The target is a bacterial T9SS type A sorting domain-containing protein, or possibly one domain of it.

Target sequence: MKKFVFTFFILLSLANAKINLDVESTVIPKNQSAIIYAYSHKPSILSVYDNSGRIIYNFLNIGNNVYKLQLSKQGLYIIILKEKETNEMKKFILVLP

The site lies mostly on strands, and the binder that covers it is a helical minibinder of 63 residues.

Starting design: LPRELRQMPYYTEQLPKAARRFPGEKYIRAAKAMIRIMDEADFLTDEQIDRRFEELFREFDAE

Modelled complex:
């Protein structure tokens, strides 16, 4: 009885998992692709901004996805995964000269 | 606009400052540490961010 309730609660917790955003490397050399891992249960937007605040990529994300992106200019980039009205995560990537 | 975009001029100033101050691999380690501060910035005031960057420079200077 107790073991079943505990197992059920764990399964419910997994079903309500938050969005997740991660990057393979936060500092990459020029000409290396950025590798971004995104997870969301619901439709969310993965956006990538350059250091001028210009959006350079904008994807609809559902489920687990891996994005392999070219960040052609050196500098700092912001990656944002946003689920409408609930959750937002952000990561930064520095592209070396 | 996200707060991080509004703060981009500040962040893009700190990274070249570190590049001028720390050689080679030390700069890479410092840059990664700065990015960790940026990742936590939603939980920090602007003053706390400034102090975290100041502490970071002091720590790397001491190496």

Target Y49, L76, I78, I80, F92, L94, L96 and V27 offer a largely hydrophobic surface, accompanied by polar T26 and N51 and charged E88, K90 and K91. The binder meets them mainly with its first two helices. All structures and changes in binding described here come from computation, not experiment. Each mutant is made from, and compared with, the working design, the best one so far.

Q: What happens with T12D in helix 1 and D39Y in helix 2?

A: Predicted affinity decreases sharply, and the starting design stays. Binder T12 rests against target N51, while D39 only grazes target K90, K91 and F92. The mutant cannot be placed reliably. A charge at position 12 or a bulky ring at 39 may fit poorly.

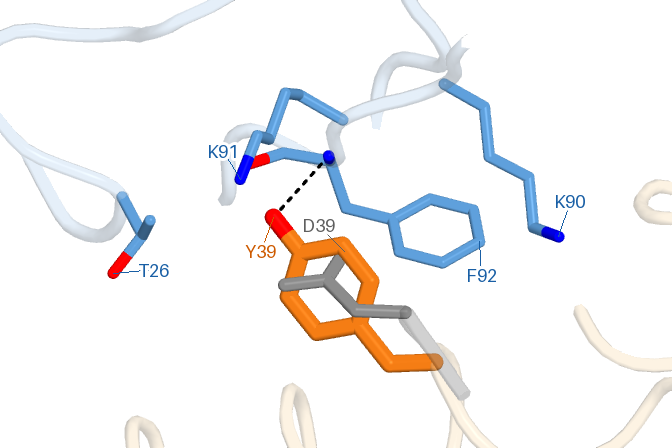
D39Y near target T26, K90, K91 and F92, with the old side chain gray, the new one orange and target residues blue. Throughout, dashed lines are the polar contacts of just the one model drawn; the discussion ignores those that don't recur across predictions.

Q: How do E4N and L15R, both in helix 1, fare?

A: They come out far behind in the prediction and are dropped. Binder E4 lies against target I78 and F92 and forms a salt bridge with K90, while L15 covers target L76 and L94. No dependable binding arrangement emerges. Asparagine cannot keep the salt bridge, and arginine would bring charge onto a hydrophobic patch.

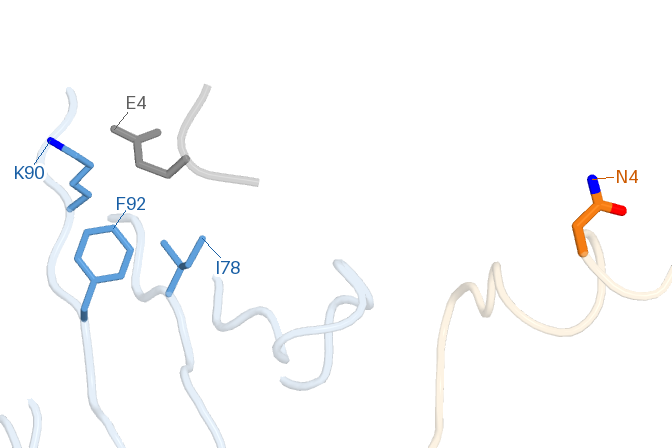
E4N overlaid on the earlier pose, beside target I78, K90 and F92.

Q: What about L5Y in helix 1 with I28L in helix 2?

A: The modelled interaction gets much weaker, so neither is kept. Binder L5 touches target Y49 and I78, and I28 touches target L96. The mutant's placement is uncertain, but a larger ring or a shifted branch could spoil these fits.

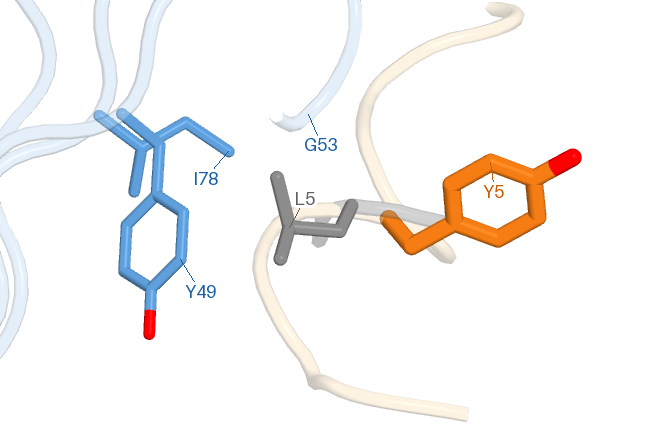
L5Y overlaid on the earlier pose, beside target Y49, G53 and I78.

Q: What do A31E and D39S do in helix 2?

A: The pair is predicted to be very harmful and is discarded. Binder A31 just brushes target L94, and D39 makes only glancing contacts. The mutant has no convincing pose, perhaps because glutamate crowds a charge against that leucine.

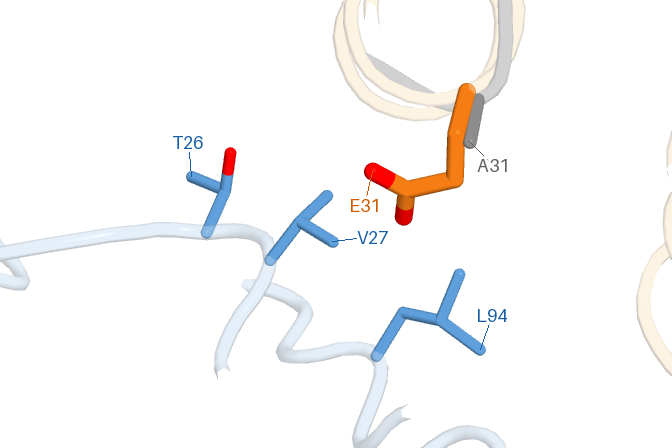
A31E overlaid on the earlier pose, beside target T26, V27 and L94.

Q: And if A31E comes with L15W?

A: This mutant also falls far behind in the prediction and is set aside, with no settled pose. Binder L15 and A31 both lie by target L94, so enlarging both may overfill that space. A31E is common to two losses, though never tested alone.

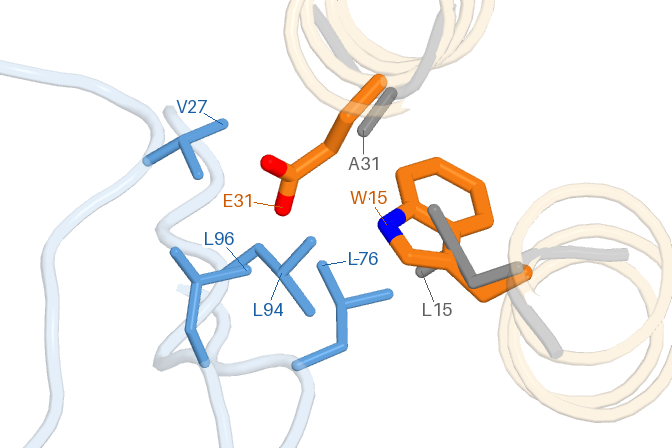
L15W and A31E overlaid on the earlier pose, beside target V27, L76, L94 and L96.

Q: What follows from M8Y in helix 1 and I35L in helix 2?

A: They are predicted to diminish binding greatly, and the starting design remains. Binder M8 nestles among target N51, L76 and I78, while I35 meets target T26. The new contacts cannot be trusted, but a rigid ring may not fit where flexible methionine does.

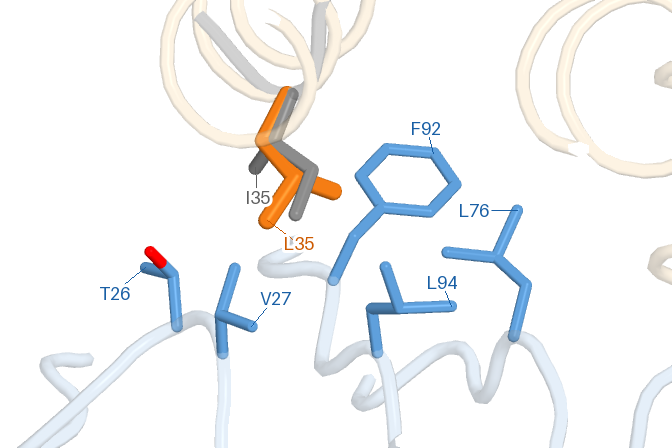
I35L overlaid on the earlier pose, beside target T26, V27, L76, F92 and L94.

Q: How does the binder respond to L1M and T12V?

A: Predicted affinity increases greatly, and this becomes the working design. Position 1, in a loop, has no lasting target contact either way. At position 12, a methyl replaces threonine's hydroxyl and the contact moves from target N51 to L76, a hydrophobic match that probably explains the gain. Elsewhere, binder R6 gains contacts with target Y49 and I80 and a backbone hydrogen bond to G53, while binder E4 loses its salt bridge with target K90 and its closeness to like-charged E88.

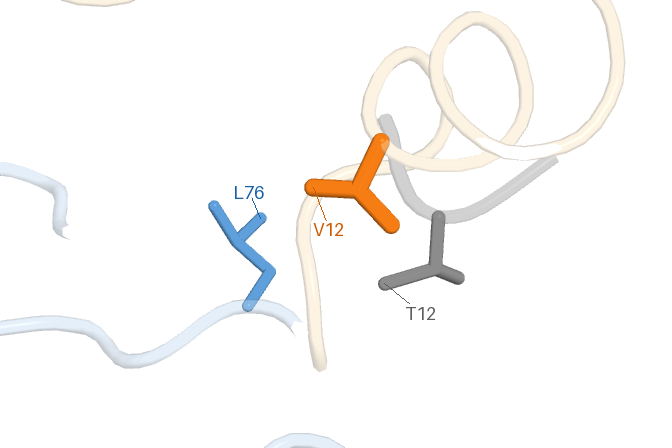
T12V beside target L76, with the old binder overlaid on the new pose.

Q: What is the effect of L15M with Y27I in helix 2?

A: The modelled interaction weakens considerably, and both are dropped. Binder L15 leans on target L76 and Y27 on target L94, whereas the mutant finds no reliable placement. Both new side chains are hydrophobic, which suggests that shape matters too.

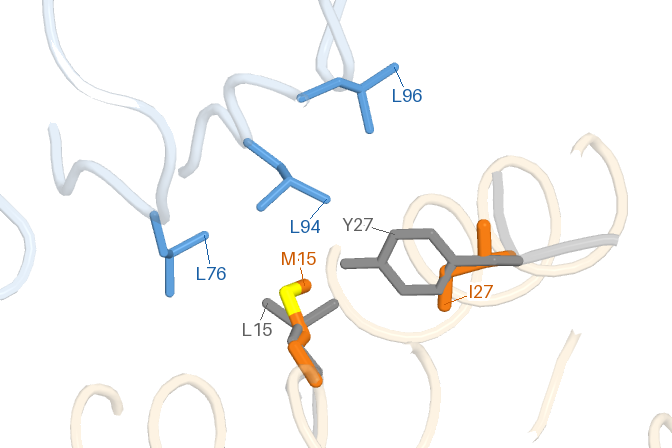
L15M and Y27I overlaid on the earlier pose, beside target L76, L94 and L96.

Q: What if L15A and I35V shorten two side chains?

A: Predicted affinity drops steeply, so the working design stands. Binder V35 keeps the contact with target T26, but A15 no longer reaches target L76, the likelier cause. Binder L5 also takes over from R6 at target Y49 and G53, and R6 leaves target I80.

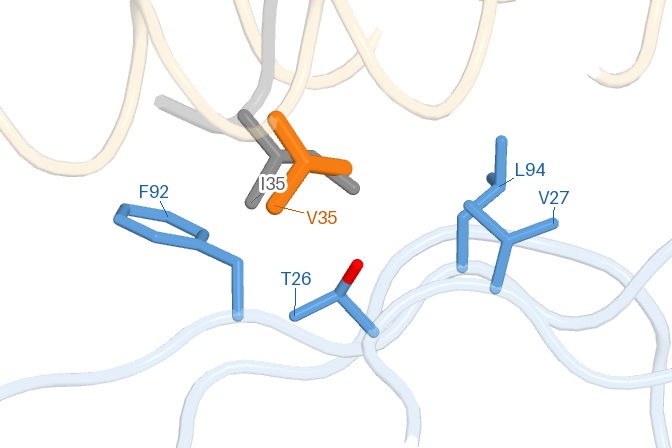
I35V beside target T26, V27, F92 and L94.

Q: Where do R20E in helix 1 and D39E lead?

A: The mutant comes out ahead in the prediction, and both replacements carry forward. Position 20 has no steady contact before or after. Binder D39 by now forms a salt bridge with target K91, and E39 keeps it while also lying against that lysine, plausibly thanks to its extra methylene. Binder E4 adds a backbone hydrogen bond to target I55, and M8 meets target G53.

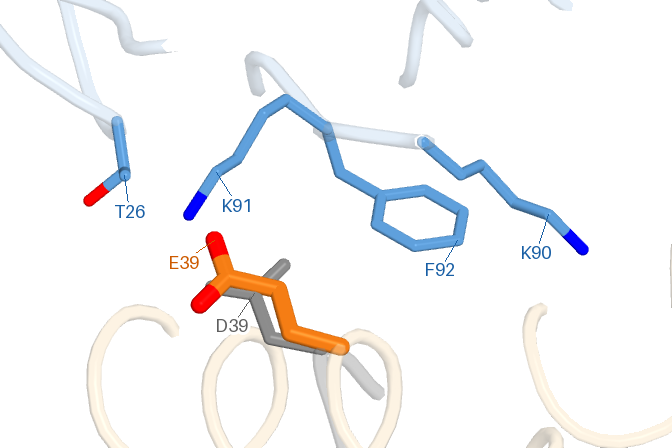
D39E beside target T26, K90, K91 and F92.

Q: What happens when E4Y and L15F put rings on helix 1?

A: They are predicted to boost binding, giving a new working design. Binder position 4 leaves target I55 and, as tyrosine, lies against I78, I80 and K90. Binder F15 spans target L76 and L94, where leucine had come to touch only L76. Both rings plausibly cover more hydrophobic surface, though their shares cannot be separated. Binder L5, M8 and Y11 gain target Y49, L76 and F92 respectively, while L5 leaves target R54 and R6 leaves target Y49 and G53.

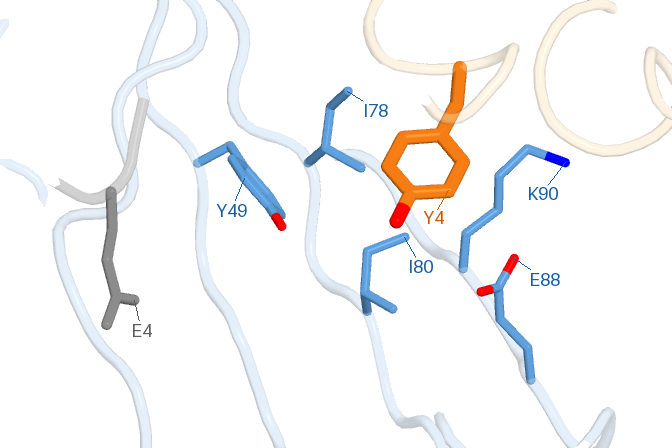
E4Y beside target Y49, I78, I80, E88 and K90, with the old binder overlaid on the new pose.

Q: How do I28V and A30V in helix 2 compare?

A: They are predicted to be harmless but no real help, and are not adopted. Binder V28 keeps target V27 and loses L96, while position 30 still makes no lasting contact. Binder Y27 picks up target L96 and Y4 hydrogen-bonds to target E88, which may compensate.

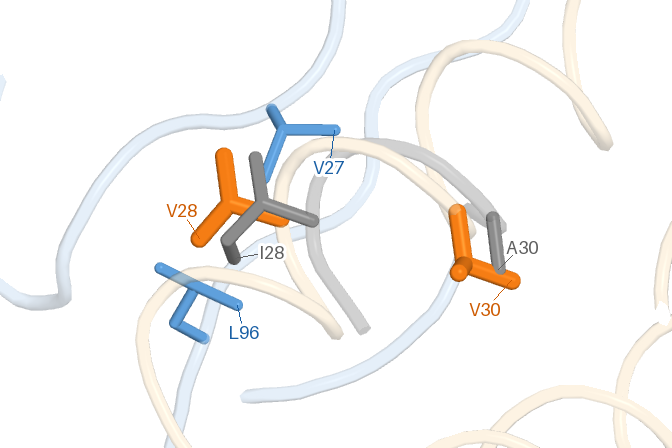
I28V and A30V with target V27 and L96.

Q: What comes of Y27F and E39M?

A: Predicted affinity decreases greatly, and neither stays. In the working design, binder Y27 touches target L94, and E39 now rests on target F92. The mutant loses a hydroxyl and a charge and has no dependable pose, a result those contacts do not readily explain.

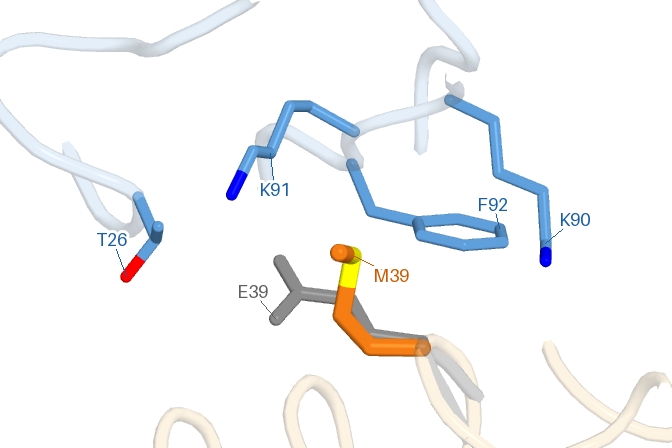
E39M beside target T26, K90, K91 and F92.

Q: What about K32W and I35H in helix 2?

A: The modelled interaction gets far weaker, and the pair is rejected. Binder K32 touches target V27, and I35 touches target T26 and F92. The mutant sits differently, with W32 on target N51 and H35 on target L76, suggesting that the original arrangement cannot house one or both rings.

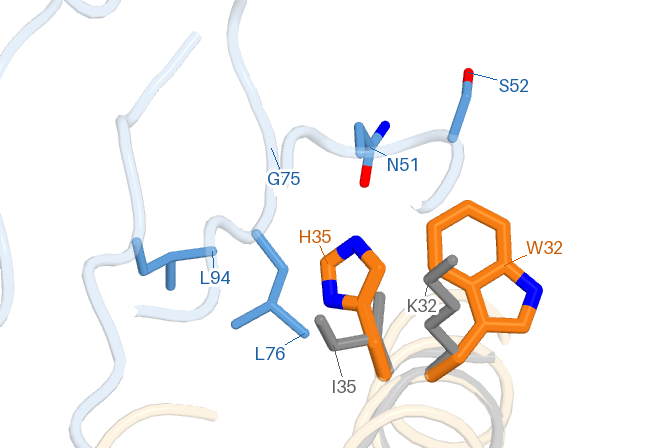
K32W and I35H near target N51, L76 and L94, with the old binder overlaid on the new pose.

Q: How do M8Q and F15H turn out?

A: They are predicted to be very harmful and are left behind. Binder M8 contacts target N51, L76 and I78, and F15 covers target L76 and L94. No clear pose remains. The replacements are roughly similar in size but more polar, and probably costlier to bury.

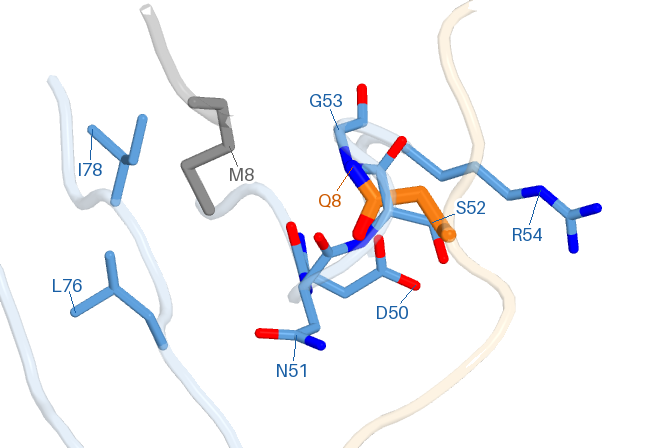
M8Q overlaid on the earlier pose, near target N51, G53, L76 and I78.

Q: What do I35N and E39R bring?

A: The mutant lands far behind in the prediction and is not kept. Binder I35 and E39 both touch target F92, with I35 also on T26, but their replacements cannot be located with confidence. Asparagine gives up hydrophobic surface, and arginine may be repelled by target K90 and K91.

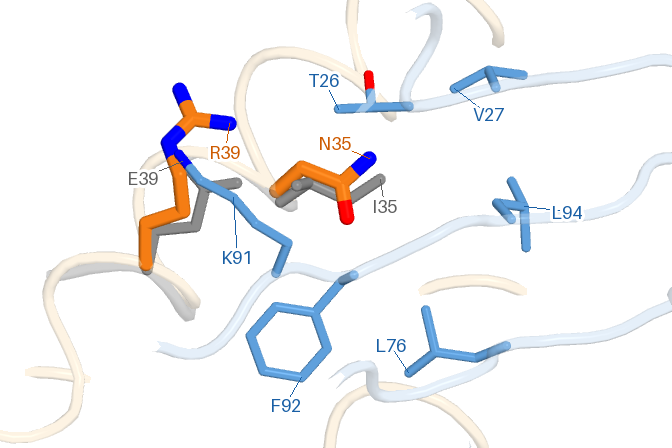
I35N and E39R overlaid on the earlier pose, near target T26, K91 and F92.

Q: What if I35L is paired with the loop replacement D42N?

A: Together they are predicted to diminish binding sharply, so the working design holds. Binder L35 keeps target T26 but loses F92, and neutral N42 only skims target K90, where aspartate formed a salt bridge. Binder Y11 also leaves target F92, although Y4 gains a hydrogen bond to target E88. Either replacement could be responsible.

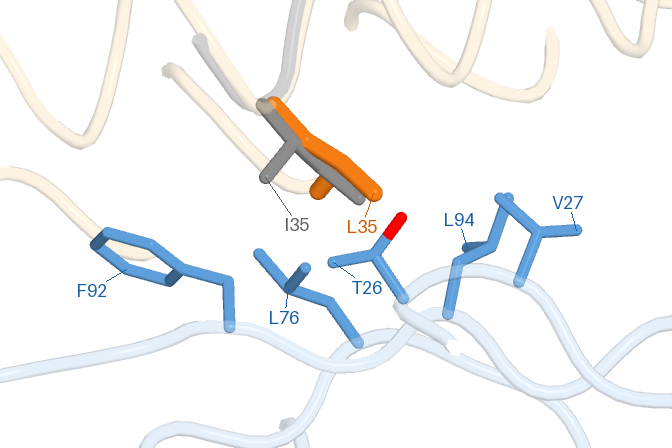
I35L beside target T26, V27, L76, F92 and L94.

Q: What results from Y4R and F15G?

A: The modelled interaction becomes much weaker, and both are discarded. Binder Y4 lies on target I78, I80 and K90, and F15 on target L76 and L94. The mutant lacks a trustworthy pose. Arginine may repel the lysine, while glycine removes the ring and may loosen the helix.

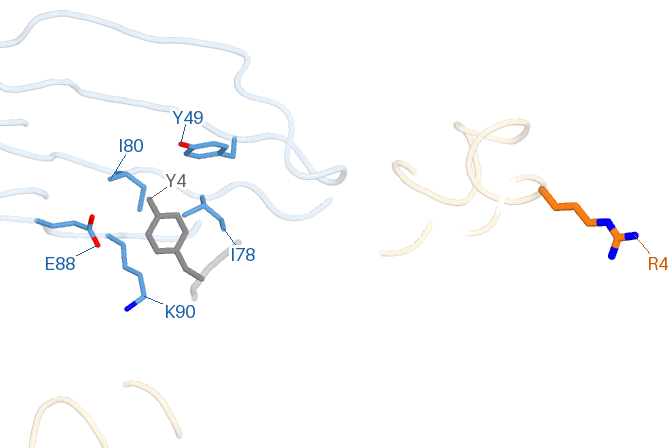
Y4R overlaid on the earlier pose, beside target Y49, I78, I80, E88 and K90.

The best design overall carries L1M, E4Y, T12V, L15F, R20E and D39E. It comes out far ahead of the start in the prediction, with a confidently modelled interface.

Final design: MPRYLRQMPYYVEQFPKAAERFPGEKYIRAAKAMIRIMEEADFLTDEQIDRRFEELFREFDAE

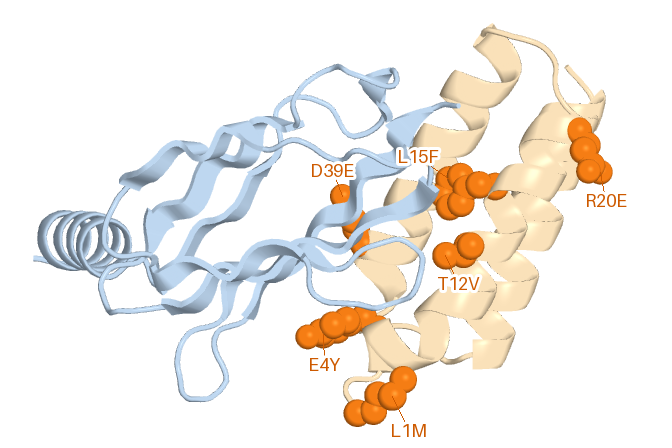
The final complex, with the target pale blue, the binder pale orange and side chains that differ from the start as orange spheres.

The predictions favor a binder that covers the target's hydrophobic strands with well-fitted side chains, although paired replacements make each position's preference an inference. On helix 1, that means aromatic Y4 over target I78 and I80, and flexible M8, small nonpolar V12 and aromatic F15 around target L76. Binder L5 and Y11 extend the cover to target Y49 and F92.

On helix 2, they favor Y27 by target L94, isoleucine or valine at 28 and K32 by target V27, a small residue at 31, and I35 and M38 against target F92. Acidic side chains suit positions 39 and 42, near the target's lysines. The replacements to avoid are those that make 8, 12, 15 or 35 polar, shrink 15, reshape 35, crowd 31 or 32, or remove the negative charge at 39 or 42.